Nanobody design against a surface-adhesin protein E-like domain

The site posed a problem of mixed chemistry: a binder had to cover aromatic and aliphatic side chains on the target's strands while accommodating the acidic and polar groups of nearby loops and helices. The target was a surface-adhesin protein E-like domain-containing protein from Nitrosomonadaceae. All structures and changes in binding were computed, not measured.

Target: MRKIVLMILLTLVNSNAVAEWTQVGSKNQETDLTLYVDYETIQKKDDNARMWSLVDFETMQEEKTEPFSAKTHHEYECKNEKIKQLFYSLYNESMGGGTMTYSNSDAHEWASVLHKSQDEVLLKIACGKQI

Starting nanobody: QVQLVESGGGLVQAGGSLRLSCAASGFTVSDYRIYWYRQAPGKEREWVAAIFAFLFMTEYADSVKGRFTISRDNAKNTVYLQMNSLKPEDTAVYYCYVGLKGKYWGQGTQVTVSA

Modelled complex:
């Protein structure tokens, strides 16, 4: 009984809601990358925000064939326009599909968000600013 | 015009450290995947490390994991390769690379590790 209940609870914990990836920004005309966000993951606290995003790559077979996509979790400082990576996972299929080939949960230092960058698109969305 | 300029190479004893720089112009380094490659004399060019677009995701060749660190300074539009615990087999010309619609290589910087 307790083992069955634990397995059910683990299954429910591992059965997260399907992410709703929404494409954001224009496709970068100089690379074949597509950027998505999950608006339901936006969490705001004081001047900071957190959000999950996804980068979907086109095939890059001739250089290094991995990864095809990445899911990422960032924190943003909205007034100072900074970004900090909290977590990422790499996948061997598009849209976070297939097998996770790598992940990293090490906290990184804050970095500047450059104007006109795709990071700025993400910051504006997470912070609720006009794009 | 897209340009990549490597610097920071030199002669170093085994066990030493060097930091390579790749100064970029004509594009924003945070928007693209940037790579370090190296080529030893008489060998094929091989991938060393990558830093991914939009995010600070990194990936390394097995031969350099735990010794090399790729990083990015967005404000300076520059990518770095911190190389620690250098070995003679790390001796090579090091190149940074970006795959835009064209393929752009820097001119390379020589790293020589003496026994």
């Amino acid at each position: 009984m307790r083992k069955i209940v634990l397995m059910i609870l683990l299954t429910l914990v591992n059965s997260n809601a399907v992410a709703e990836w929404t494409q954001v920004g224009s496709k970068n005309q100089e690379t074949d990358l597509t950027l998505y966000v999950d608006y339901e993951t936006i969490q705001k606290k004081d001047d900071n925000a957190r959000m999950w995003s996804l980068v979907d790559f086109e095939t890059m077979q001739e250089e290094k064939t991995e990864p095809f996509s990445a899911k990422t979790h960032h924190e943003y400082e909205c007034k100072n326009e900074k970004i900090k990576q909290l977590f990422y996972s790499l996948y061997n299929e598009s849209m976070g599909g297939g097998t996770m080939t790598y992940s990293n949960s090490d906290a990184h230092e804050w970095a500047s968000v450059l104007h006109k960058s795709q990071d700025e698109v993400l910051l504006k969305i997470a912070c609720g600013k006009q794009i | 015009q897209v340009q990549l300029v490597e610097s920071g190479g030199g002669l170093v004893q085994a066990g030493g450290s060097l930091r390579l720089s790749c100064a970029a112009s004509g594009f924003t380094v945070s928007d693209y995947r940037i790579y370090w490659y190296r080529q030893a004399p008489g060998k094929e060019r091989e991938w060393v490390a990558a830093i991914f677009a939009f995010l600070f995701m990194t990936e390394y060749a097995d031969s350099v994991k735990g010794r090399f660190t790729i990083s990015r300074d967005n404000a300076k539009n520059t990518v770095y390769l911190q190389m620690n615990s250098l070995k003679p087999e790390d001796t090579a010309v090091y190149y940074c690379y970006v795959g835009l619609k064209g393929k752009y290589w820097g001119q390379g910087t020589q790293v020589t590790v003496s026994a």

Numbering ran sequentially along each chain, without an antibody scheme. Each candidate carried binder mutations made on the baseline, the best design up to that point.

1. D31E+L55Q+Y97V was predicted to be neutral, and the baseline stayed. In CDR2, Q55 exchanged target T72 for H74 and a hydrogen bond to D119. Binder E31 lost the hydrogen bond to target Q118's backbone, and V97 lost that to target E63. Gains and losses may have cancelled.

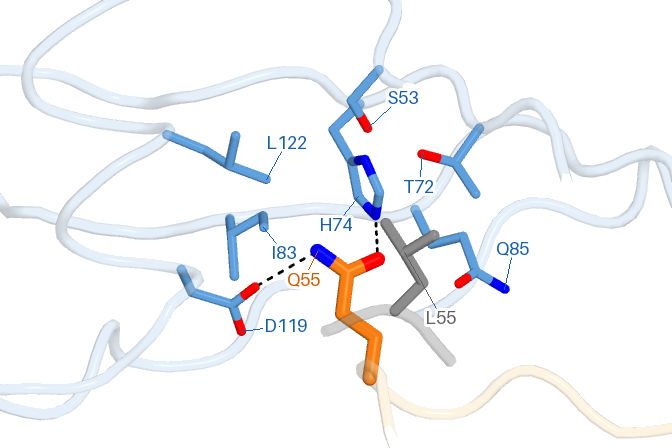
L55Q, with the old side chain gray, the new one orange and target residues, including T72, H74 and D119, blue. Each close-up shows one of several predicted models, with close polar atoms joined by dashes; the discussion ignores those that don't recur across predictions.

2. T28L+Y35R increased predicted affinity and became the baseline. In CDR1, Y35 had lacked a steady partner, whereas arginine formed salt bridges with target E62 and E66. Binder L28 settled against target S117. A cation beside this acidic stretch plausibly helped, though neither mutation was tested alone.

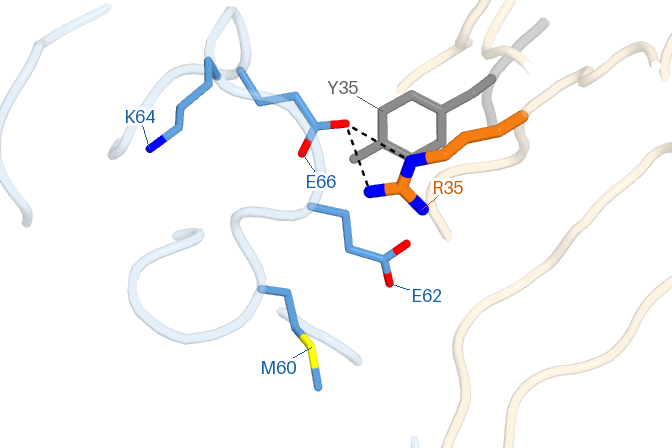
Y35R beside target M60, E62, K64 and E66.

3. S30N+R35Y was predicted to bind worse and was dropped. In CDR1, N30 gained a hydrogen bond to target D119. The restored tyrosine contacted target M60 and hydrogen-bonded to E66, but these interactions apparently did not make up for the lost salt bridges.

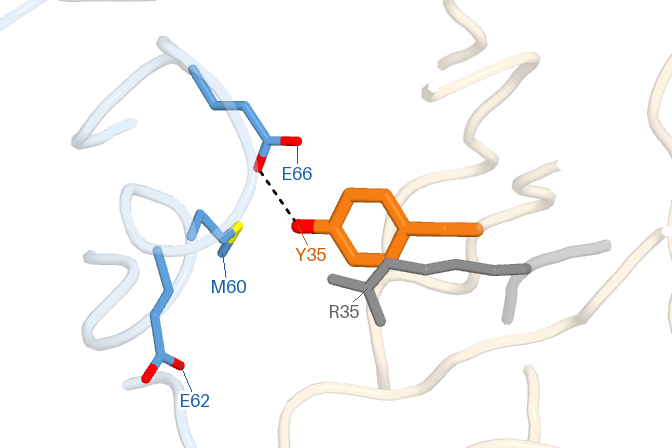
R35Y beside target M60, E62 and E66.

4. Y97T+L100N, both in CDR3, left predicted affinity about the same and was not kept. The shorter T97 no longer hydrogen-bonded to target E62, while N100 reached target T59. As in candidate 1, removing Y97 carried no net predicted cost, suggesting that its contribution was modest or replaceable.

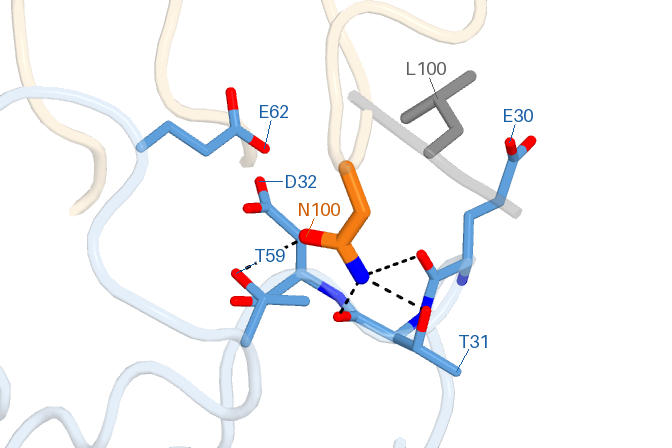
L100N near target E30, D32 and T59, with the old binder laid onto the new pose.

5. M57Y+L100F was predicted to be beneficial and was carried forward. In CDR2, Y57 kept methionine's contacts with target P67, Y88 and L90 and extended to Y102. Binder F100 only grazed target E30, as leucine had. Fuller coverage of the aromatic patch by Y57 therefore seemed the likelier explanation, although it was not isolated.

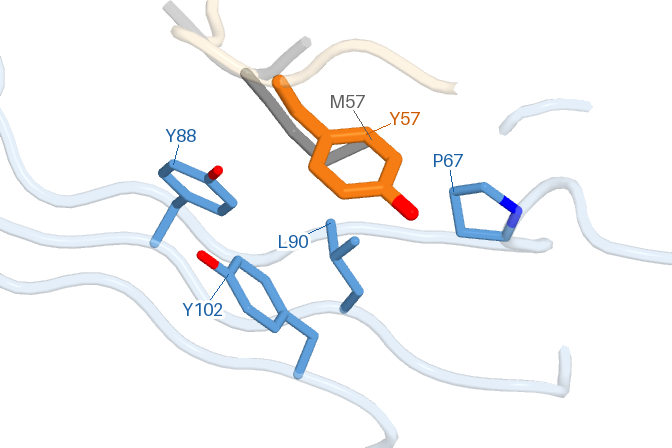
M57Y among target P67, Y88, L90 and Y102.

6. With L28K+R35Y+L55I, predicted affinity decreased, and the baseline held. Binder K28 lost contact with target S117, and Y35 gave up the salt bridges that arginine now made with target D32 and E66. Binder I55 stayed against target Y88 but traded A70 for T72. The CDR1 losses offered a plausible cause.

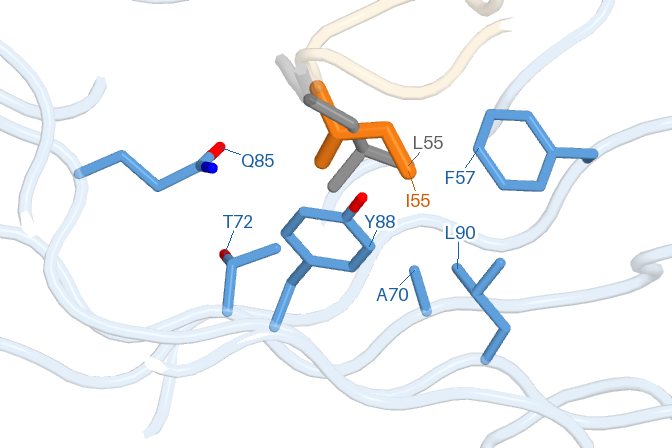
L55I near target A70, T72 and Y88.

7. D31N+F52A+F100L was predicted to bind about as well as the baseline, which was retained. Removing the CDR2 ring at 52 erased its contacts with target F57, E66 and P67, and L100 had no steady partner. Binder N31 exchanged its hydrogen bond to target Q118 for ones to T31, D32 and K116, perhaps compensating.

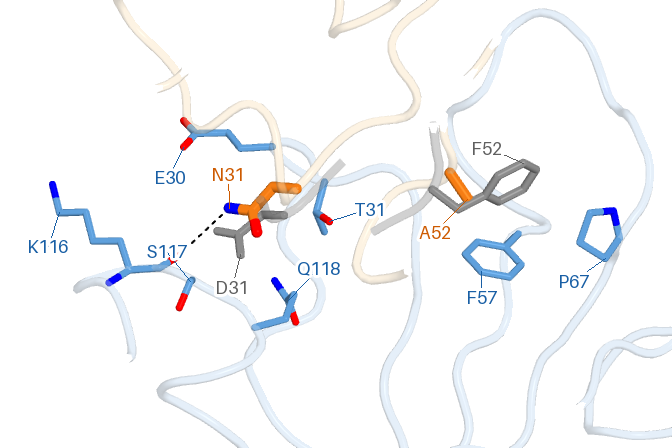
D31N+F52A with target T31, F57, P67, K116 and Q118.

8. L28F+R35L+F100W was predicted to be deleterious and was set aside. Both new rings gained contacts: F28 lay against target L114, K116 and S117, and W100 hydrogen-bonded to target E30's backbone. Leucine at binder position 35, however, could offer the acidic stretch neither charge nor a side-chain hydrogen bond, which may have outweighed those gains.

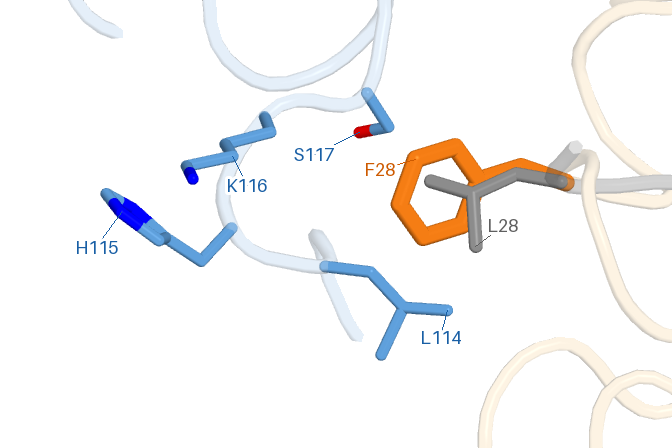
L28F beside target L114, H115, K116 and S117.

9. R33N+Y57L+E59Y lowered predicted affinity and was discarded. In CDR1, N33 contacted target F57 and M60 but lacked arginine's salt bridges to D32 and E66. Binder L57 fell short of target Y102. Binder Y59 removed a negative charge from beside target E66, but any relief seemed too small to offset the losses.

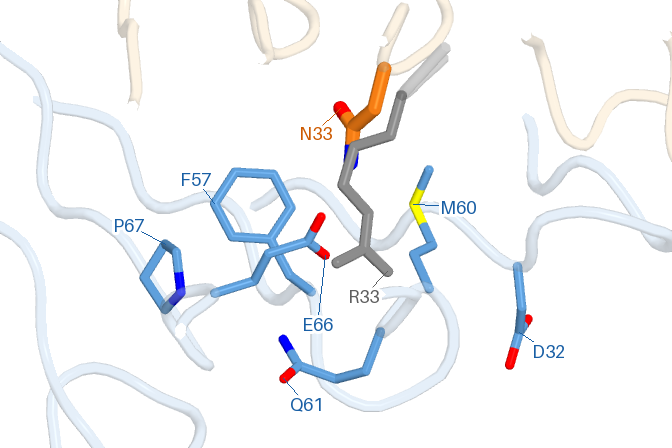
R33N near target D32, F57, M60 and E66.

10. F56E+G99R was predicted to bind worse, leaving the baseline unchanged. In CDR2, E56 still met target Q85 and H108, while R99 in CDR3 only brushed target D32 and T59. Binder R33 switched its salt bridge from target D32 to E63. Bringing new charges into the interface without firm partners may have cost more in lost hydration than it returned.

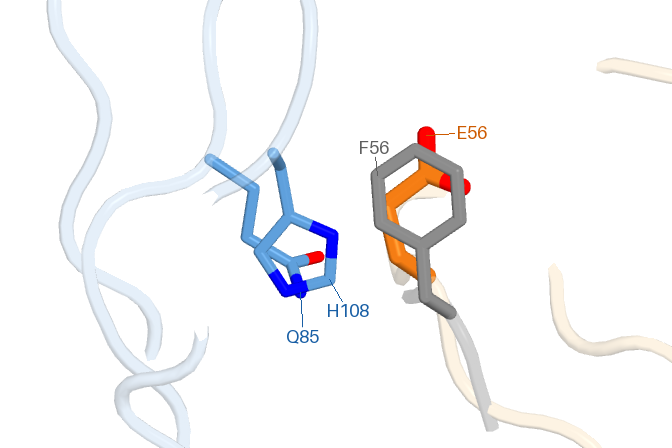
F56E beside target Q85 and H108.

11. For F54Y+G99R, predicted affinity decreased, and neither mutation was kept. Here R99 formed a salt bridge with target E62, though binder R33 lost its bridge to target D32. In CDR2, Y54 stayed against target L33 and L35 but lost V55. A hydroxyl may have suited this hydrophobic patch poorly, but its effect could not be separated from that of R99.

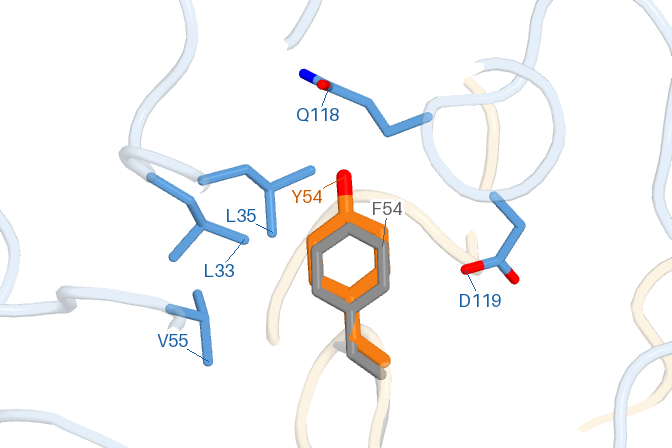
F54Y among target L33, L35, V55, Q118 and D119.

12. R35Y+Y57M+T58K was predicted to be deleterious and was not adopted. Binder Y35 made no lasting contact in place of arginine's salt bridges, M57 lost target Y102, and K58, like threonine before it, found no steady partner. The candidate appeared to surrender earlier gains for little return.

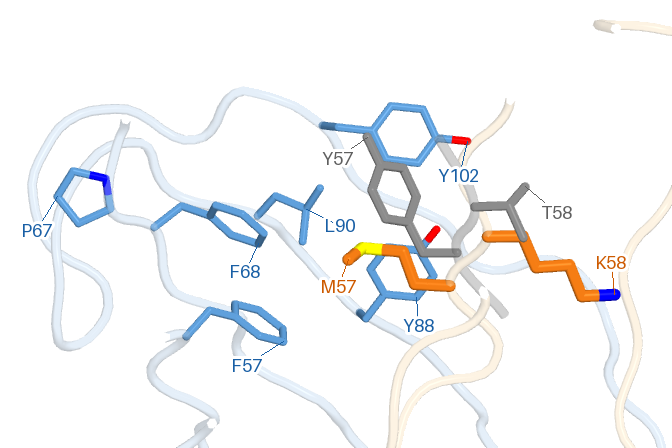
Y57M+T58K near target P67, Y88, L90 and Y102.

13. R33K+Y57L+E59D was predicted to bind far worse and was rejected. Although still positive, K33 did not reproduce arginine's salt bridges with target D32 and E66, suggesting that the reach and hydrogen-bonding geometry of the guanidinium group mattered. Binder L57 again lost target Y102, and the shorter D59 lost the hydrogen bond to target T65. All could have contributed.

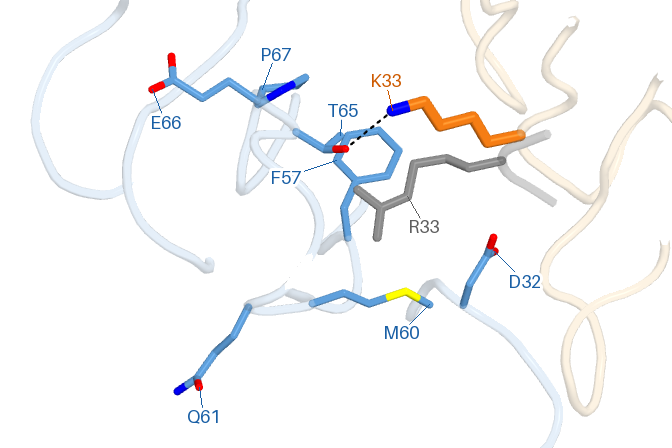
R33K near target D32, F57, T65 and E66.

14. L55F+G99R+F100L raised predicted affinity and became the baseline. Binder F55 kept leucine's contacts with target A70 and Y88 and added F57, T72 and L90. Binder R99 rested against target D32, while position 100 remained peripheral. Since G99R and F100L had each appeared without a predicted gain, better filling of the strand surface by F55 was a reasonable, unproven explanation.

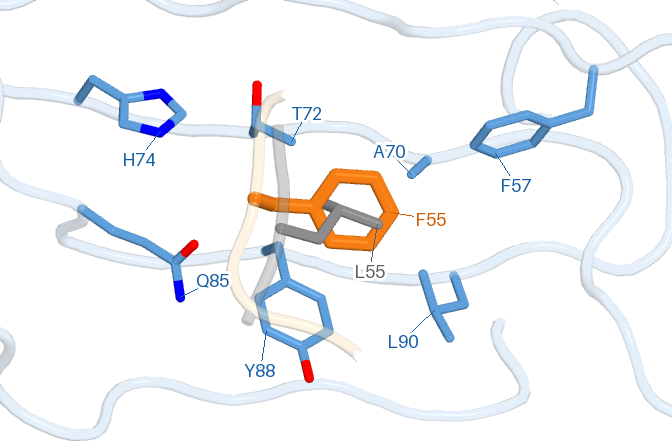
L55F among target F57, A70, T72, Y88 and L90.

15. R35W+A53P+F56M was predicted to bind better and was kept. Binder W35 gave up the salt bridges but lay against target E63 and T65 and hydrogen-bonded to the E63 backbone. In CDR2, P53 firmed up a marginal contact with target L33, and M56 preserved phenylalanine's contacts. Binder R33 gained hydrogen bonds to target D32, E58 and T65. Charge at 35 thus seemed dispensable in this setting, perhaps because R33 and R99 both now faced the acidic region.

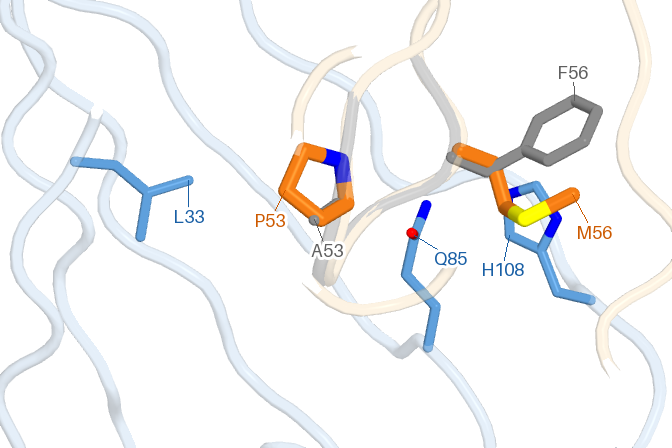
F56M+A53P with target L33, Q85 and H108.

Candidate 15 was the best design overall and was predicted to bind far better than the start. It carried T28L+Y35W+A53P+L55F+F56M+M57Y+G99R.

Final nanobody: QVQLVESGGGLVQAGGSLRLSCAASGFLVSDYRIWWYRQAPGKEREWVAAIFPFFMYTEYADSVKGRFTISRDNAKNTVYLQMNSLKPEDTAVYYCYVRLKGKYWGQGTQVTVSA

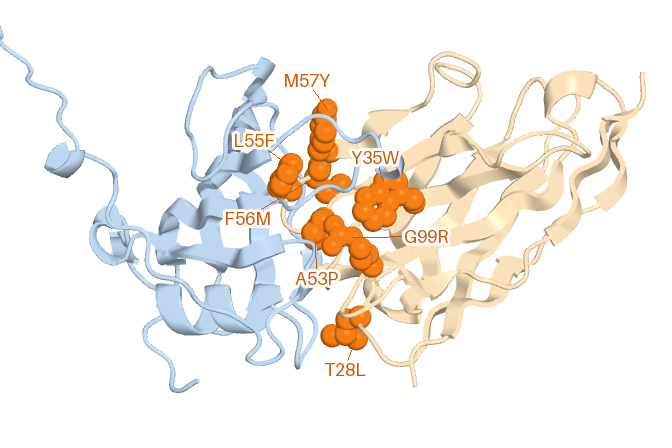
The final complex, with the target pale blue, the binder pale orange and side chains that differ from the start as orange spheres.

For this target, the predictions favored a hydrophobic, largely aromatic CDR2 across the strands: binder F54 against target L33, L35 and V55, binder F55 against target F57, A70, T72 and Y88, and binder Y57 reaching target Y102. Proline fitted at binder position 53, and either methionine or phenylalanine at 56. Facing the acidic region, they favored arginine at binder position 33 and, at 35, a side chain that engaged the target through salt bridges (arginine) or through packing and a hydrogen bond (tryptophan). Leucine suited binder position 28, arginine at 99 appeared to depend on context, and 97 and 100 seemed tolerant.

The predictions disfavored candidates with lysine or asparagine at binder position 33, tyrosine or leucine at 35, tyrosine at 54, glutamate at 56, or leucine or methionine at 57. Because mutations always came in groups, each of these preferences remained an inference.